Reshaping a nanobody against a cyanobacterial Ycf54-like protein

The nanobody covered a mostly helical surface of the Ycf54-like protein from Cyanobacteriota, where exposed tryptophan, leucine and valine side chains lay among arginines and acidic loop residues.

Target sequence: MESWALTTPPIDIVNQYLFFIKRKTNYMATYYYALASQKFLLEEEPFEEVLKERRRDYGEKNKEIDFWQVIQPAFLNAPELAEAKAKAPEKNVAIVSTNKSFIVWVKLRLEYVLTGEFEAPSDAIPDPLASLD

Starting nanobody: QVQLQESGGGLVQAGGSLRLSCAASGSTVSIYIMGWYRQAPGKLRELVAAIRSDGYTAYADSVKGRFTISRDNAKNTVYLQMNSLKAEDTAVYYCNAMPPRGAPGPEYWGQGTQVTVSS

The two are predicted to dock like this:
């Protein structure tokens, strides 16, 4: 039993509280995506170089990464994304982000991508970044 | 090389209007994706509006219906018409030129113009 003489909580309790807050703030979010064929995004456009440079810039500014590339994204199998899946090429890849402005930027840059959004985690999409590849 | 110079910012009362201009020099920007971004103190820079060479436009949800982006390629200039201004629109507004798909090269940014909306 901790002493009432201490004005600050033990470090374990503080760390557990911070871990709980971090997990709670990441529990449900809206994810935005830009979807294209693997041939277009990985071979014809050097977009991997664009993402590499953006990751480097985030690192220099000590920003948490909020964008990802997902080959064969599992979220397309969710029932709410059936229309997007029907329009998608068989060999596909998504650029996914919690930052809507970044996905708008991707659409502006690439032109011929399908964009949309979903909320995750959910029963249909337990991992927004899962790859079937 | 592209240089971008914004103008038209200033102090305006809520409900008022401003028109921002972005004059480009050094090269024609007719093939570029032109955009307006804004940044308030302590906040991340956010996209406000963009226009592609083919005329496609995109707007942030917070400004849709109130702001209109346009371009005049003959004057190498991009505009942002801002109507029904609100206090939340107060920010430094930046012009941006992004190369189109398949074109290498950097984005270009202007120095920014302050827009202040008073109540």

Structures and outcomes were computed rather than measured, with each swap judged by how a predicted interface scored. Numbering is sequential along each chain and follows no antibody scheme.

At the start, the binder's Ile33, Ala50, Arg52 and Tyr56 gathered around target Leu108. From the binder's CDR3 loop, Met98 lay against target Trp105 and Arg101 reached target Glu45.

The first trial put valine in place of Arg52 in the binder's CDR2, and predicted affinity was lower. The arginine had hydrogen-bonded to the backbone of target Lys107 and rested against target Leu108 and Glu111. The variant had no reliable pose, perhaps because valine lacks both that reach and a side-chain hydrogen-bond donor.

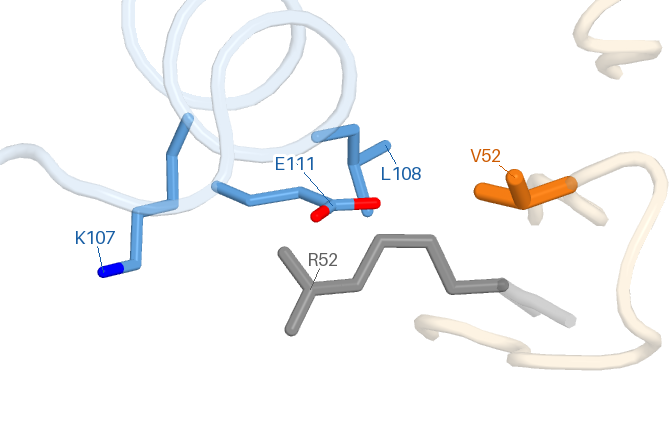
Valine (orange) in place of binder Arg52 (gray), with target Lys107, Leu108 and Glu111 in blue. Only one of the repeated predictions is pictured each time, with dashes for its possible hydrogen bonds; only those that persist from model to model count as bonds in the text.

Valine in place of Ala50, also in CDR2, scored below the starting design. The alanine had touched target Leu108, and the variant could not be placed with confidence. A branched side chain may have crowded that spot.

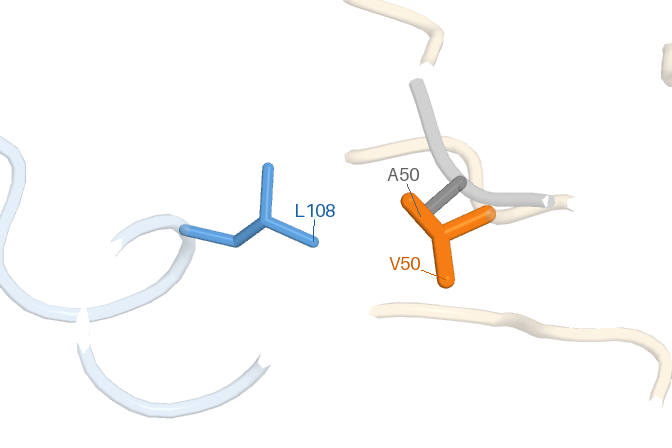
Valine in place of binder Ala50, with target Leu108.

With aspartate in place of Met98 in CDR3, predicted affinity was lower. Methionine had lain against target Trp105 and Arg109, and the new pose was uncertain. A short, charged side chain was probably a poor partner for the tryptophan ring.

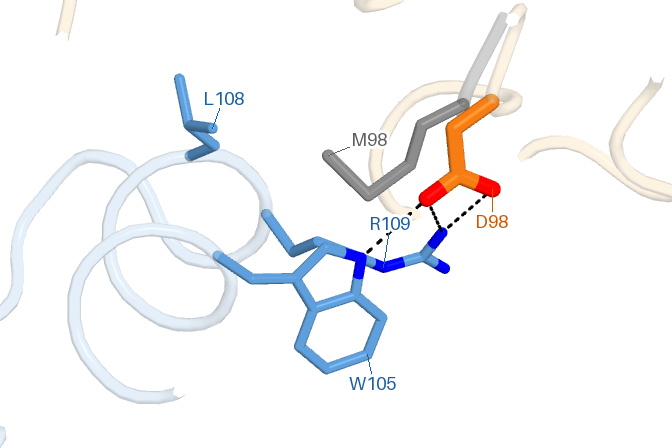
Aspartate in place of binder Met98, with target Trp105, Leu108 and Arg109.

The next trial combined glutamate in place of Pro100 with tyrosine in place of Pro104, both in CDR3, and scored far above the starting design. Binder Pro100 had only grazed target Arg109, whereas Glu100 made a backbone hydrogen bond to it. Binder Pro104 had lacked a steady contact, while Tyr104 lay against target Glu49 and Val50, plausibly burying more of that helix under its broad ring.

Elsewhere, binder Ile33 gained contacts with target Trp105 and Arg109, and binder Arg52 bonded to the backbone of target Leu108. Binder Ala50 lost touch with that leucine, and binder Asp61 lost its salt bridge to target Lys100. Removing the prolines may have let the loop settle differently, though neither swap could be credited alone. Both were carried forward.

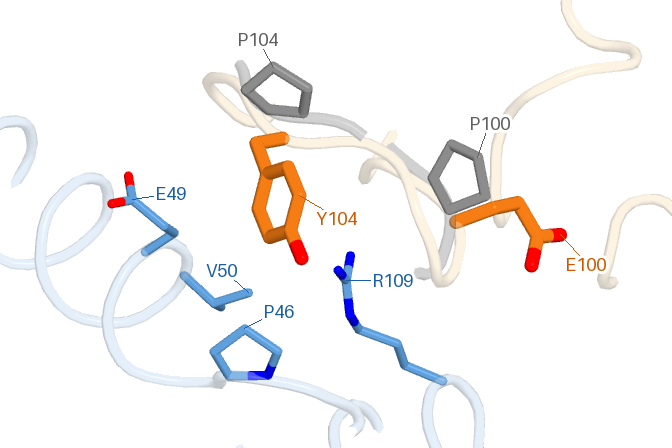
Glutamate and tyrosine in place of binder Pro100 and Pro104, with target Pro46, Glu49, Val50 and Arg109.

Serine in place of Ile31 in CDR1 gave higher predicted affinity than the best design so far and was kept. Neither residue made steady contact with the target, so the contacts did not explain the gain.

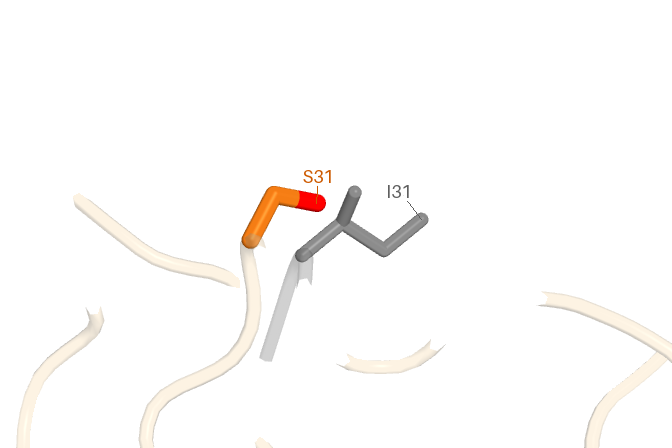
Serine in place of binder Ile31, with no target residue near enough to draw.

Isoleucine in place of Met98, together with arginine in place of Gly105, scored far below the best design so far. The binder's methionine had rested on target Trp105, and its glycine had brushed target Glu53. No dependable pose emerged. Branching beside the tryptophan or lost glycine flexibility could each have been responsible.

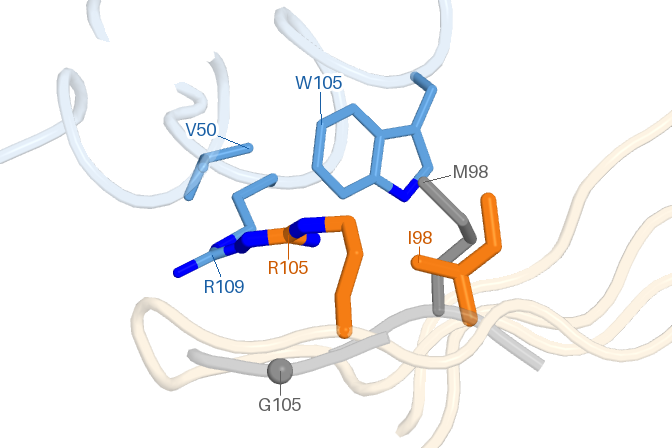
Isoleucine and arginine in place of binder Met98 and Gly105, with target Val50, Trp105 and Arg109.

Predicted affinity was lower with phenylalanine in place of both Ala58 and Met98 in the binder. The ring at 58 kept alanine's contact with target Leu108 and added target Val104, while the ring at 98 still met target Trp105. The wider hydrophobic contact did not account for the decline, and the two swaps could not be separated.

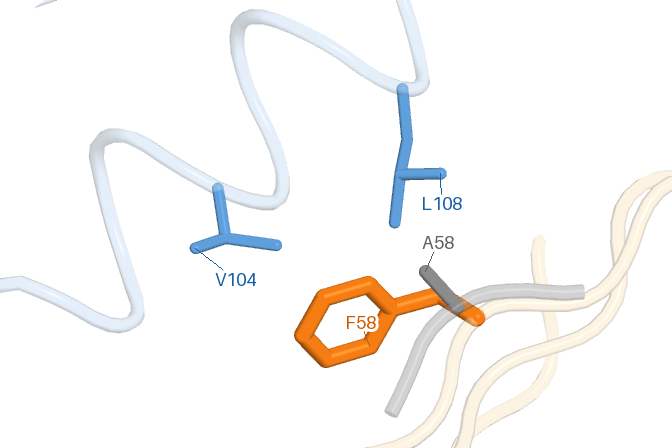
Phenylalanine in place of binder Ala58, with target Val104 and Leu108.

Aspartate in place of binder Glu100 scored far below the best design so far. The backbone hydrogen bond to target Arg109 survived, but binder Arg101 stopped packing against that residue. Binder Asp54 also moved away from the like charge of target Glu111, ordinarily a relief. Since the swap preserved charge, side-chain length or its effect on loop shape probably mattered.

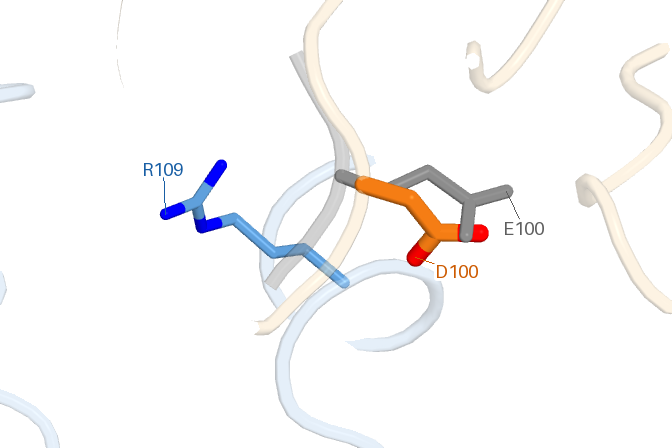
Aspartate in place of binder Glu100, with target Arg109.

Histidine in place of binder Arg101 left predicted affinity far lower. Arginine had formed a salt bridge with target Glu45 and lain against target Phe40 and Arg109. The variant's placement was unreliable, and a shorter, mostly neutral histidine would be unlikely to preserve that bridge.

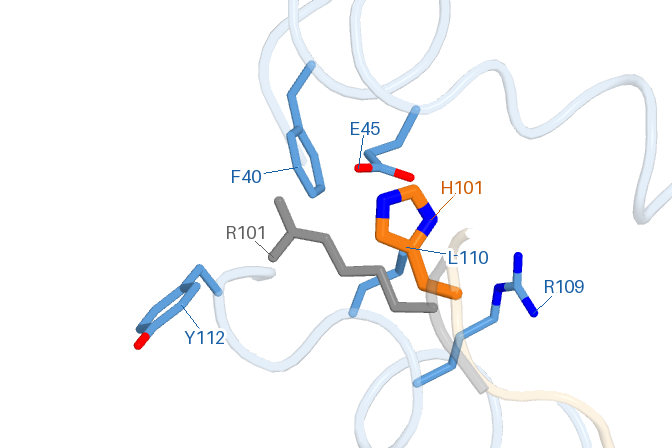
Histidine in place of binder Arg101, laid onto the earlier pose, with target Phe40, Glu45 and Arg109.

A trial of proline in place of Glu100 and leucine in place of Tyr104, both in CDR3, scored far below the best design so far. Proline kept the backbone bond to target Arg109, but leucine only skimmed target Pro46, Glu49 and Val50, where tyrosine had packed against the latter two. Among other shifts, binder Ile33 lost target Trp105, and binder Arg101 lost its packing against target Arg109 while gaining a salt bridge to target Glu111. The missing ring, the stiffer backbone or both may have caused the loss.

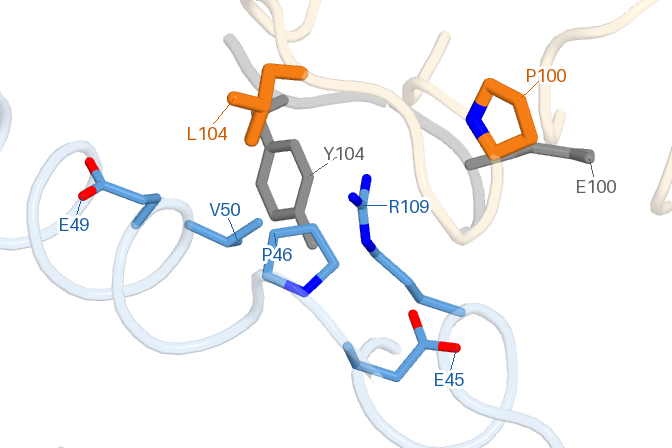
Proline and leucine in place of binder Glu100 and Tyr104, with target Pro46, Glu49, Val50 and Arg109.

With asparagine in place of binder Arg52, predicted affinity was far lower. By then the arginine bonded to the backbone of target Leu108 and formed a salt bridge with target Glu111. Asparagine yielded no trustworthy pose, suggesting that polarity without length and charge was insufficient.

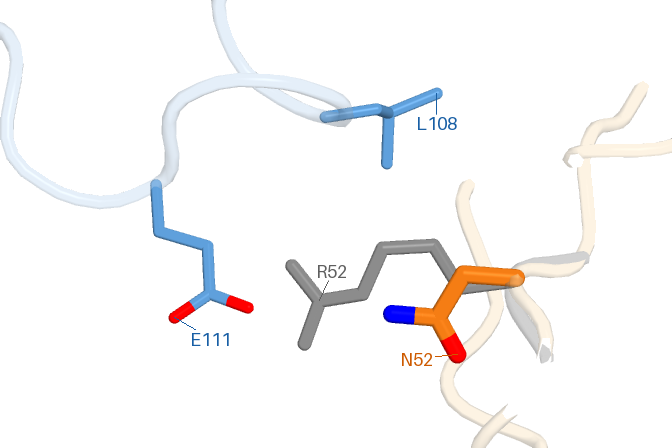
Asparagine in place of binder Arg52, laid onto the earlier pose, with target Leu108 and Glu111.

Glutamine in place of binder Arg101 scored far below the best design so far. The complex was poorly defined. Glutamine can donate hydrogen bonds but cannot replace the salt bridge to target Glu45, which again suggested a need for positive charge.

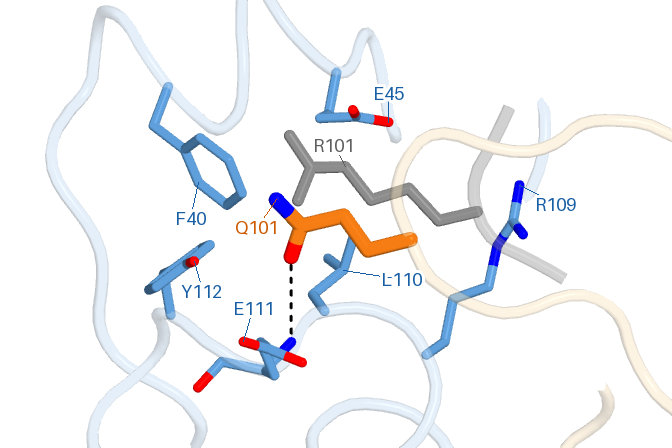
Glutamine in place of binder Arg101, with target Phe40, Glu45, Arg109 and their neighbours.

Tyrosine in place of Arg52, paired with leucine in place of Ala103, made the binder's predicted affinity far lower. The arginine had held target Leu108 and Glu111, and the alanine had made a backbone hydrogen bond to target Arg109. No clear pose remained. Losing arginine had already been costly alone, so leucine's share was unknown.

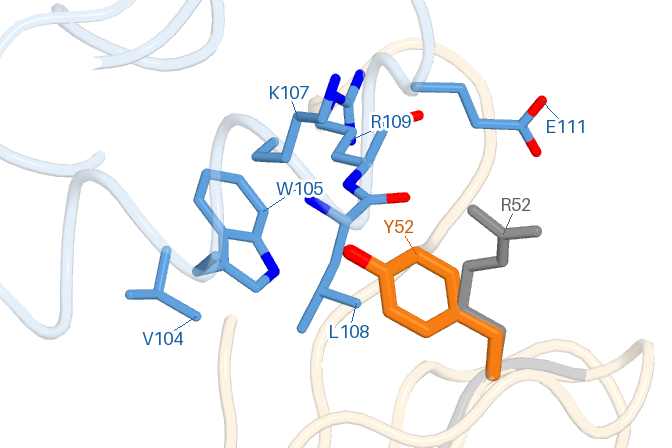
Tyrosine in place of binder Arg52, laid onto the earlier pose, with target Lys107, Leu108, Glu111 and their neighbours.

Asparagine in place of binder Ala103 scored above the best design so far and was carried forward. The backbone bond to target Arg109 persisted, while binder Pro99 gained a backbone hydrogen bond to target Trp105 and binder Tyr104 reached target Pro46. The benefit seemed indirect, perhaps from a better-seated CDR3.

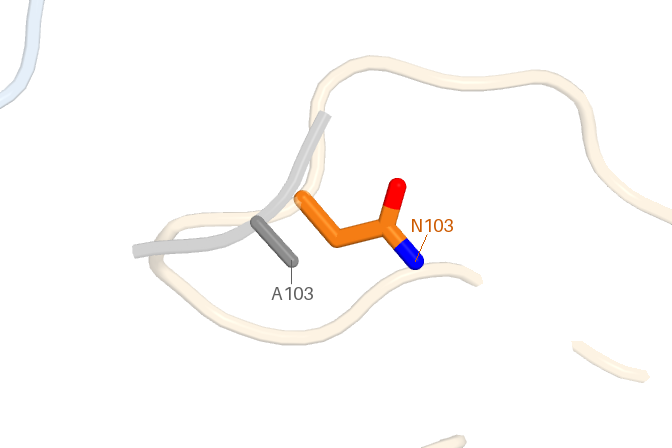
Asparagine in place of binder Ala103, with no target residue near enough to draw.

Predicted affinity was far lower with aspartate in place of Tyr56 and alanine in place of Gly105. The binder's tyrosine had covered target Leu108, and its glycine had lightly touched target Glu53. The variant's position was uncertain. A charge beside the leucine was a plausible cause, as was reduced freedom in CDR3.

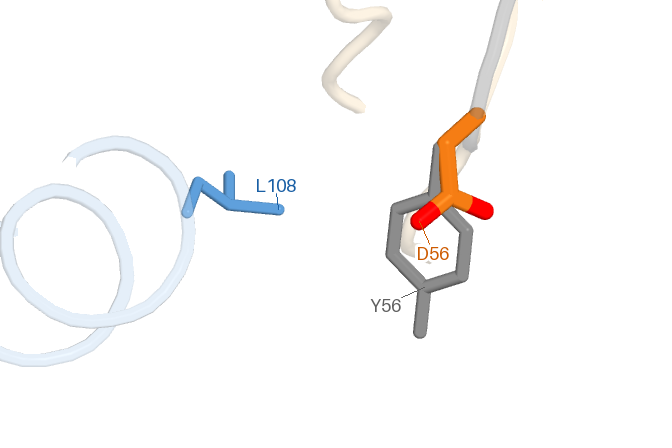
Aspartate in place of binder Tyr56, laid onto the earlier pose, with target Leu108.

The binder with phenylalanine in place of Ile33 and glutamine in place of Arg101 scored far below the best design so far. Phenylalanine kept isoleucine's contacts with target Trp105, Leu108 and Arg109, but glutamine made no steady contact, giving up the bridge to target Glu45. Binder Arg52 also lost its packing against target Leu108 and Glu111. Glutamine alone had caused a large loss earlier, so the ring's effect remained unresolved.

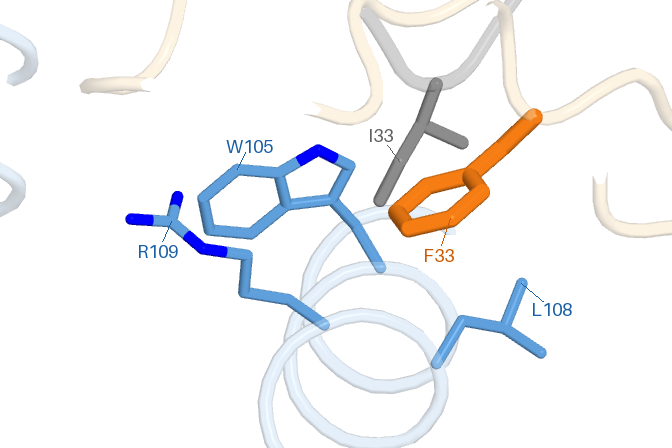
Phenylalanine in place of binder Ile33, with target Trp105, Leu108 and Arg109.

Aspartate in place of binder Arg101 gave far lower predicted affinity. Arginine had contacted target Glu45, Arg109 and Leu110, and the variant found no convincing pose. A short acid could not bridge to that glutamate and may have been repelled by it.

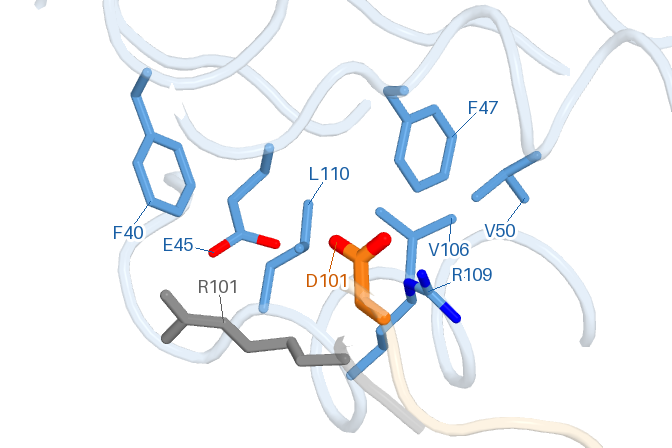
Aspartate in place of binder Arg101, laid onto the earlier pose, with target Glu45, Arg109, Leu110 and their neighbours.

The best design overall carried serine in place of Ile31, glutamate in place of Pro100, asparagine in place of Ala103 and tyrosine in place of Pro104. It scored far above the start, and its interface was predicted with confidence.

Final nanobody: QVQLQESGGGLVQAGGSLRLSCAASGSTVSSYIMGWYRQAPGKLRELVAAIRSDGYTAYADSVKGRFTISRDNAKNTVYLQMNSLKAEDTAVYYCNAMPERGNYGPEYWGQGTQVTVSS

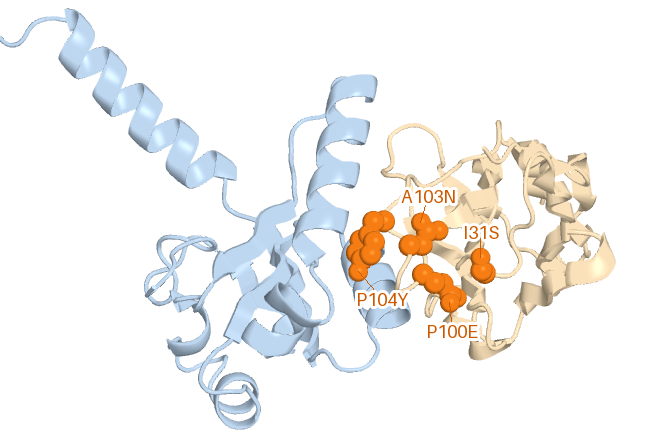
The final complex, with the target pale blue, the binder pale orange and the changed side chains as orange spheres.

The predictions favored a binder with a hydrophobic centre and long, positive side chains beside it. Binder Ile33, Tyr56 and Met98 covered target Trp105 and Leu108, while binder Arg52 and Arg101 paired with target Glu111 and Glu45, respectively. Every variant lacking either arginine had lower predicted affinity. In CDR3, the favored combination was Glu100 and Asn103, with backbone bonds to target Arg109, and Tyr104 across target Pro46, Glu49 and Val50. Serine was preferred at binder position 31 for no evident reason. The predictions disfavored valine at binder position 50 and aspartate at 98 or 100. Replacements of binder Ile33, Tyr56, Ala58, Tyr104 and Gly105 also fared worse, but only in paired swaps, so the case for keeping each was less certain.